# Nanobody substitutions against a Dyadobacter haem-NO-binding protein

The target is a haem-NO-binding protein from Dyadobacter, or possibly one domain of it.

Target sequence: MIIPLQINDTQIFMEKNLFGQDYAPESVSDQLLLQLNGIEFSDSFIEILRRTEQRANTFRRFYQEEHLEEIQLLTFLRDILQEISHLLEICPGSITYDFDDIWLQKNKAILLAILLDCLLAEIPKGNGFGKEPQIKIQCRFQYGKLEFLYGIVGDTDPLFKNLSPHCNSLIETVVRMLNGKSSFHAEENFCFELSFKNA

Starting nanobody, numbered sequentially along the chain: QVQLQESGGGLVQAGGSLRLSCAVSGIDISFYYMYWYRQAPGKQRELVAIIAPNGGTKYADSAKGRFTISRDNTKNTVYLQMDNLKPEDTAVYYCNAGTGYDEYWGQGTQVTVSS

Every structure and every effect on binding described here is a computational prediction, not a measurement.

## Round 1: Asn54→Leu/Thr99→Asp

In the nanobody's CDR2, Asn54 rests against target Asn162 and hydrogen-bonds to its backbone, while Thr99 in CDR3 only grazes target Lys125. Replacing both is predicted to diminish binding sharply, so the starting design remains the incumbent.

The variant cannot be placed reliably on the target. Leucine cannot make the side-chain hydrogen bond, and aspartate brings a charge near target Glu122, but either substitution could be responsible.

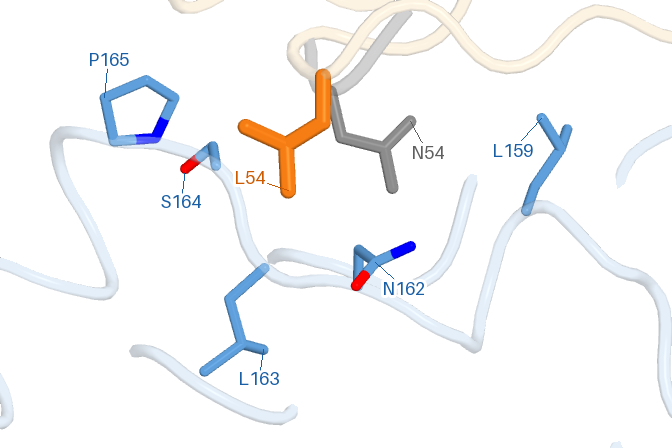
Asn54→Leu laid onto the earlier pose near target Asn162 and Ser164, with the old side chain gray, the new one orange and target residues blue. In every panel, a dashed line is a polar contact in that particular model; the text counts only contacts that most of the models share.

## Round 2: Lys58→Asn

Lys58 in CDR2 lies against target Phe129 and forms a salt bridge with target Asp157. The predicted effect of asparagine is positive, and this variant becomes the incumbent.

Asn58 keeps the Phe129 contact, hydrogen-bonds to Asp157 and also touches target Leu159. A compact amide probably suits this partly hydrophobic patch better than a long, flexible cation.

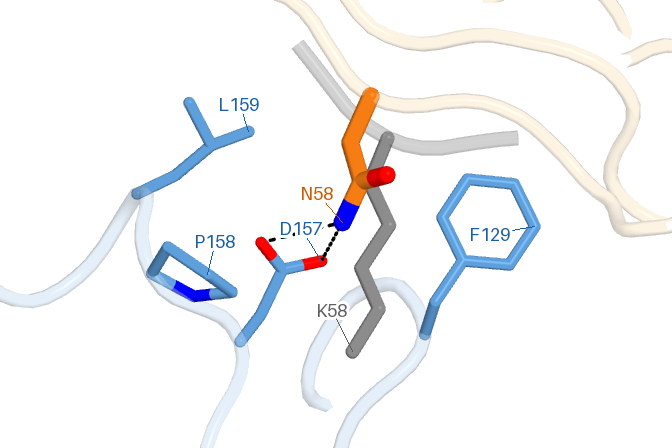
Lys58→Asn with target Phe129, Asp157 and Leu159.

## Round 3: Tyr59→Gly

The neighboring CDR2 residue, Tyr59, merely brushes target Phe129. Removing its side chain leaves predicted binding essentially unchanged, and the incumbent stays.

Gly59 is just as marginal, suggesting that the ring contributes little to the interface. Elsewhere, binder Glu103 loses contact with target Lys125 at no evident cost.

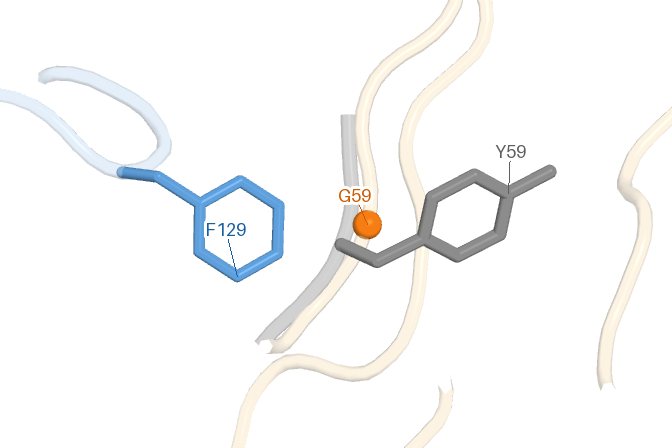
Tyr59→Gly beside target Phe129.

## Round 4: Phe31→Ile

Phe31 in CDR1 leans on target His166. Isoleucine here is predicted to boost binding and is carried forward.

Ile31 still touches His166 but also settles against the target loop of Glu40, Phe41 and Ser42. The smaller, branched side chain apparently fits against this loop in a way the flat ring does not.

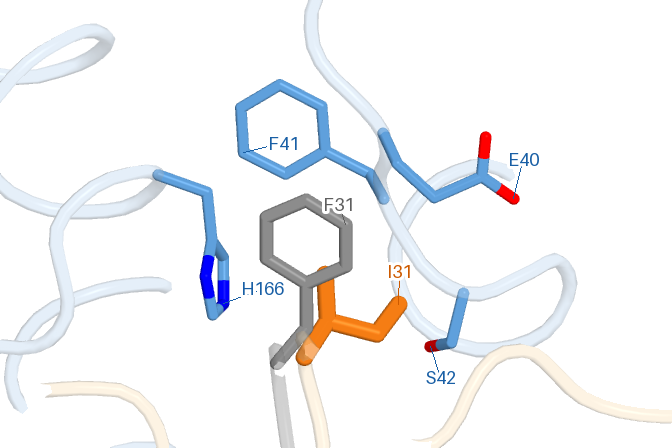
Phe31→Ile with target Glu40, Phe41, Ser42 and His166.

## Round 5: Tyr33→Phe

In the incumbent, CDR1's Tyr33 contacts target Leu159. Taking away its hydroxyl has a neutral predicted effect, and tyrosine is retained.

Phe33 sits against target Pro124 instead, and binder Asp102 loses its hydrogen bond to target Ser42. The ring seems able to find a nonpolar partner either way, with the hydroxyl dispensable in this design.

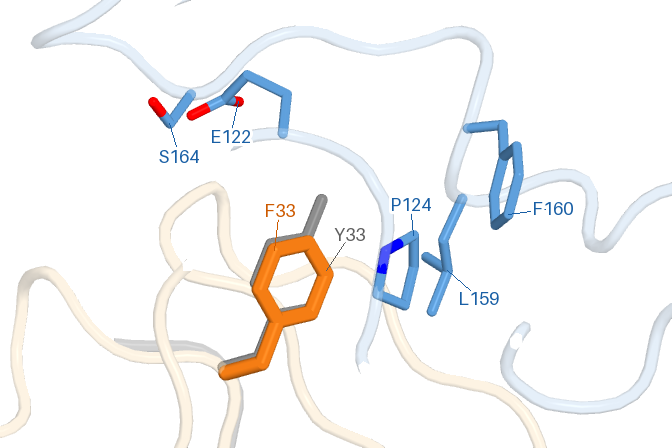
Tyr33→Phe with target Glu122, Pro124 and Leu159.

## Round 6: Ile31→Phe/Asn54→Gly

Binder Ile31 spans target Glu40 to Ser42 and His166, and binder Asn54 hydrogen-bonds to the backbone of target Asn162. With phenylalanine and glycine in their places, the variant is expected to be a weaker binder and is dropped.

Phe31 leaves the loop and touches only target Pro165 and His166, while Gly54 has no lasting contact. Binder Tyr33 gains a hydrogen bond to the backbone of target Leu159, but CDR3 loses contacts with target Lys125. Undoing round 4 could account for the decline, so the cost of glycine is uncertain.

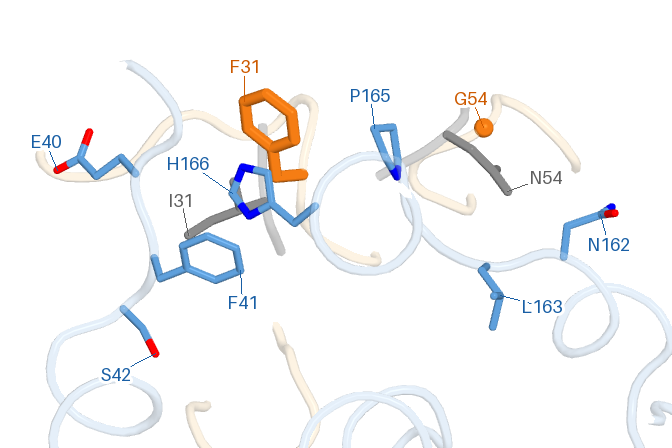
Ile31→Phe/Asn54→Gly with target Glu40, Ser42, Asn162 and His166.

## Round 7: Ala52→Phe/Asp102→Glu

Ala52 in CDR2 scarcely reaches target Leu159, whereas Asp102 in CDR3 hydrogen-bonds to target Ser42 and Ser44. Enlarging both has a strongly negative predicted effect, and the incumbent holds.

The nanobody shifts on the target. Phe52 meets target Pro124 and Pro158, Glu102 abandons the serines for target His166, and binder Ile31 slips off target Glu40 and Phe41. Either the ring's bulk or the acid's extra length could drive the displacement.

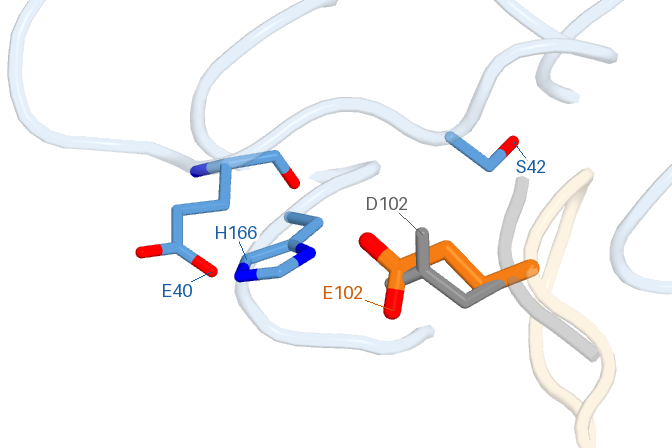
Asp102→Glu with target Glu40, Ser42 and His166, the old binder laid onto the new pose.

## Round 8: Gly100→Ser

Gly100 in CDR3 uses its backbone to hydrogen-bond with the backbone of target Ala121 and with target Lys125. Serine is predicted to diminish binding, so glycine stays.

Ser100 contacts target Leu88 and Ala121 and hydrogen-bonds to the backbone of target Ala121 and Ile123. However, binder Tyr101 loses target Ile84. Even a small side chain may crowd this spot enough to unseat the neighboring ring.

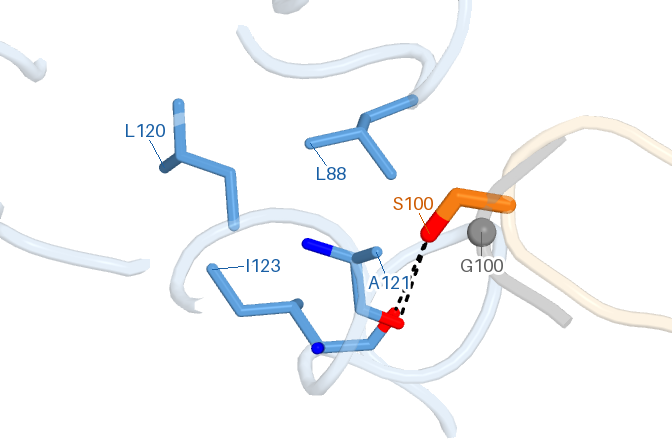
Gly100→Ser with target Leu88, Ala121 and Ile123.

## Round 9: Asp102→Thr

Binder Asp102, with its hydrogen bonds to target Ser42 and Ser44, is now replaced alone. The variant is expected to be a much weaker binder and is set aside.

Thr102 keeps Ser42 but not Ser44, and binder Ile31 loses target Phe41 and Ser42. A new salt bridge from binder Glu103 to target Lys125 does not compensate. A single hydroxyl probably cannot span the serines as the carboxylate does.

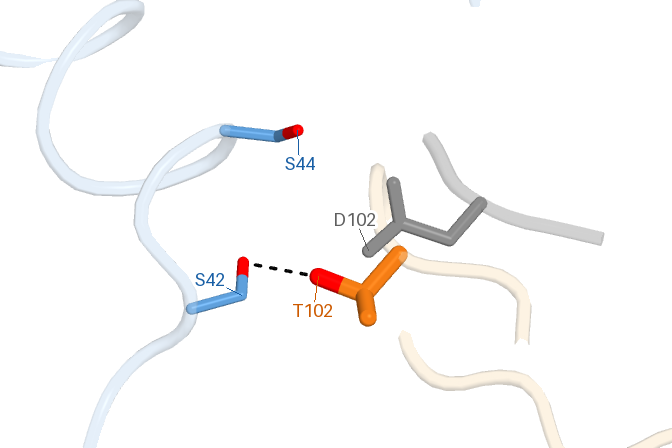
Asp102→Thr with target Ser42 and Ser44.

## Round 10: Tyr101→Glu

Tyr101 in CDR3 nestles among target Phe45, Ile48, Ile84, Leu87, Leu88 and Ala121. Glutamate is predicted to diminish binding severely, leaving the incumbent in place.

No dependable binding pose emerges. The likely reason is that the substitution strips a ring from a hydrophobic pocket and offers a charge that is costly to bury there.

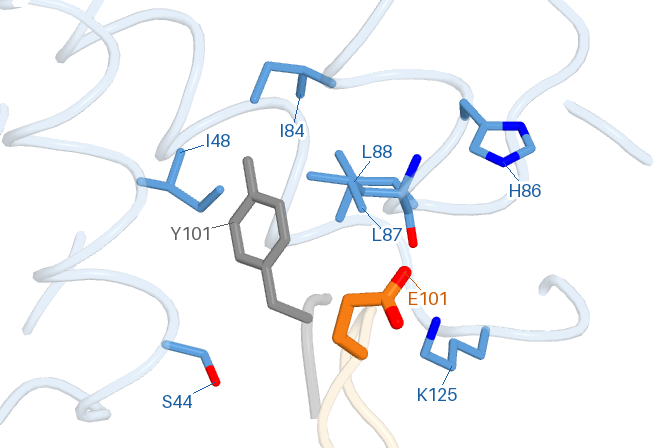
Tyr101→Glu laid onto the earlier pose, with target Ile48, Ile84, Leu87 and Leu88.

## Round 11: Asp28→Lys/Thr99→Tyr

Asp28 in CDR1 sits close to the like charge of target Glu40, and binder Thr99 only skims target Ser42 and Ala121. Together, the substitutions are predicted to boost binding, and both pass into the new incumbent.

Lys28 forms a salt bridge with Glu40. Tyr99 lies across target Ala121, Glu122 and His166, hydrogen-bonding to the latter two. Binder Tyr32 also engages target Ser42 and the Asp43 backbone, although some contacts lapse, including binder Ile31 with His166 and binder Tyr101 with target Phe45. Turning repulsion into attraction and filling a vacant surface are both plausible gains, but their shares cannot be separated.

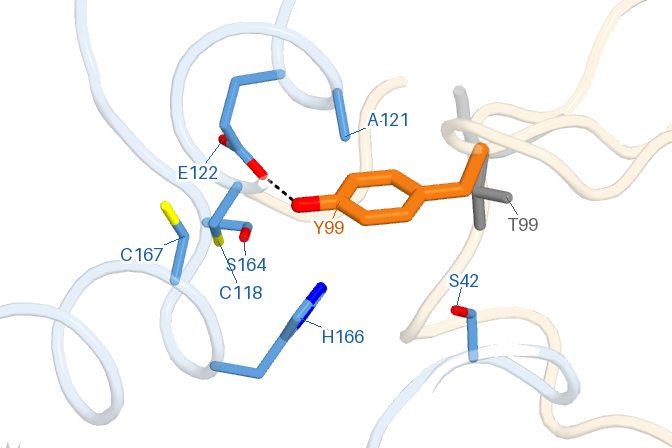
Thr99→Tyr with target Ala121, Glu122 and His166.

## Round 12: Ile50→Tyr

Ile50 in CDR2 rests on target Gly128, Phe129 and Leu159. For tyrosine the predicted effect is negative, and isoleucine is kept.

Tyr50 preserves those contacts and adds a hydrogen bond to target Asp157, so the contacts do not explain the loss. The larger ring may simply fit less comfortably.

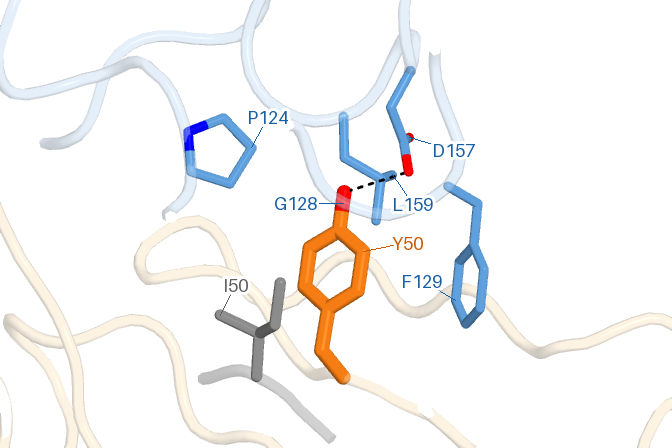
Ile50→Tyr with target Gly128, Phe129, Asp157 and Leu159.

## Round 13: Ala52→Tyr/Tyr101→Trp

Binder Ala52 is barely within reach of target Leu159. Binder Tyr101 now contacts target Ile48, Ile84 and Leu87 and hydrogen-bonds to target Asp117. This variant is expected to be a far weaker binder, and neither substitution is adopted.

Tyr52 hydrogen-bonds to target Asp157 and touches Leu159. Trp101 keeps Ile84, Leu87 and the Asp117 bond but trades Ile48 for target Ser42 and Phe45. Binder Lys28 and Ile31 both lose target Glu40, suggesting that added bulk at one or both sites pries CDR1 away.

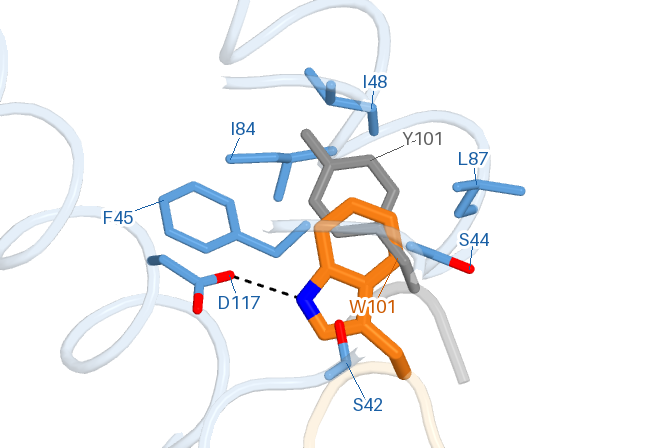
Tyr101→Trp with target Phe45, Ile48, Ile84, Leu87 and Asp117.

## Round 14: Asp102→Tyr

Binder Asp102 now hydrogen-bonds to target Ser42 and Ser44 and to the backbone of target Asp43 and Ser44. Tyrosine is predicted to diminish binding greatly, and the incumbent stands.

Tyr102 merely leans on Ser44. Hydrogen bonds from binder Tyr32 to the Asp43 backbone and from binder Tyr101 to target Asp117 also disappear. Aspartate seems to cap the start of a target helix, a job for which threonine, glutamate and tyrosine all appear to have the wrong shape or charge.

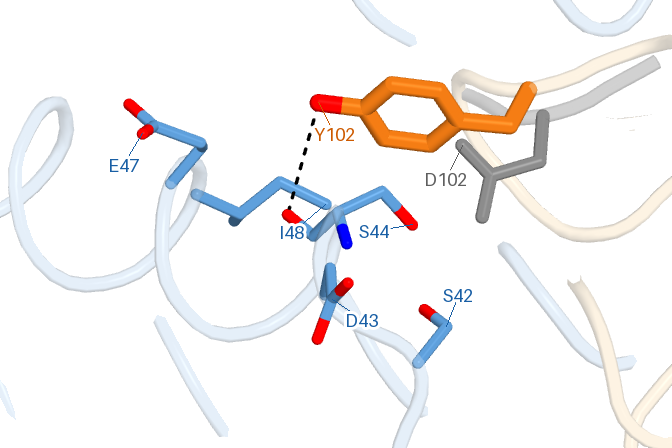
Asp102→Tyr with target Ser42, Asp43 and Ser44.

## Round 15: Tyr101→Trp

Tryptophan alone now replaces binder Tyr101, which touches target Ile48, Ile84 and Leu87 and hydrogen-bonds to target Asp117. The predicted effect is strongly negative, so tyrosine remains.

Trp101 keeps Ile84 and Leu87 but loses Ile48 and Asp117, contacting target Ser42, Ser44 and Phe45 instead. Binder Ile31 and Tyr32 give up contacts with the adjacent target loop. The indole is probably too large to sit as tyrosine does, and it could explain round 13 without any contribution from Tyr52.

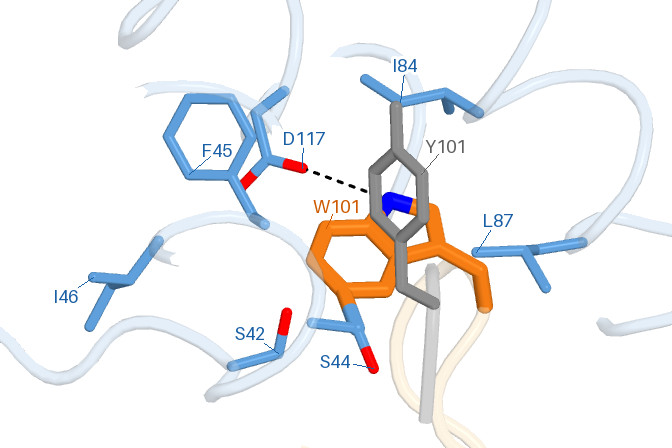
Tyr101→Trp with target Ser42, Ser44, Phe45, Ile84 and Asp117.

## The final design: Asp28→Lys/Phe31→Ile/Lys58→Asn/Thr99→Tyr

The incumbent from round 11 is the best design overall. Its interface is modelled with confidence, and it is expected to be a much stronger binder than the starting nanobody.

Final sequence: QVQLQESGGGLVQAGGSLRLSCAVSGIKISIYYMYWYRQAPGKQRELVAIIAPNGGTNYADSAKGRFTISRDNTKNTVYLQMDNLKPEDTAVYYCNAGYGYDEYWGQGTQVTVSS

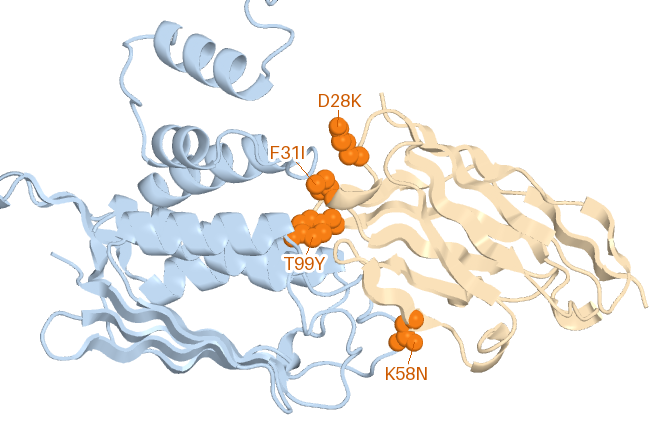
The final complex, with the target pale blue, the binder pale orange and side chains that differ from the start as orange spheres.

## What this target wants from a binder

The predictions favor an interface anchored by CDR3. Binder position 101 needs tyrosine, with its ring among target Ile48, Ile84 and Leu87 and its hydroxyl toward target Asp117. Position 102 needs aspartate against target Ser42 to Ser44, and glycine does better than serine at position 100.

Around that core, the predictions favor branched, hydrophobic isoleucine at binder position 31, against target Glu40 to Ser42. They also favor Lys28 facing target Glu40 together with Tyr99 over target Glu122 and His166, though only as a pair. Target Phe129, Asp157 and Leu159 are best met by compact side chains, the binder's Ile50 and Asn58. Binder position 33 accepts tyrosine or phenylalanine, and position 59 tolerates glycine. Keeping binder Ala52 and Asn54 is prudent, although neither is tested alone.

The things to avoid are an acid or a tryptophan in the Tyr101 pocket, replacement of Asp102, and aromatic rings at binder positions 31 and 50. Extra contacts from a larger side chain do not by themselves improve predicted binding, and they often come at the expense of neighboring ones.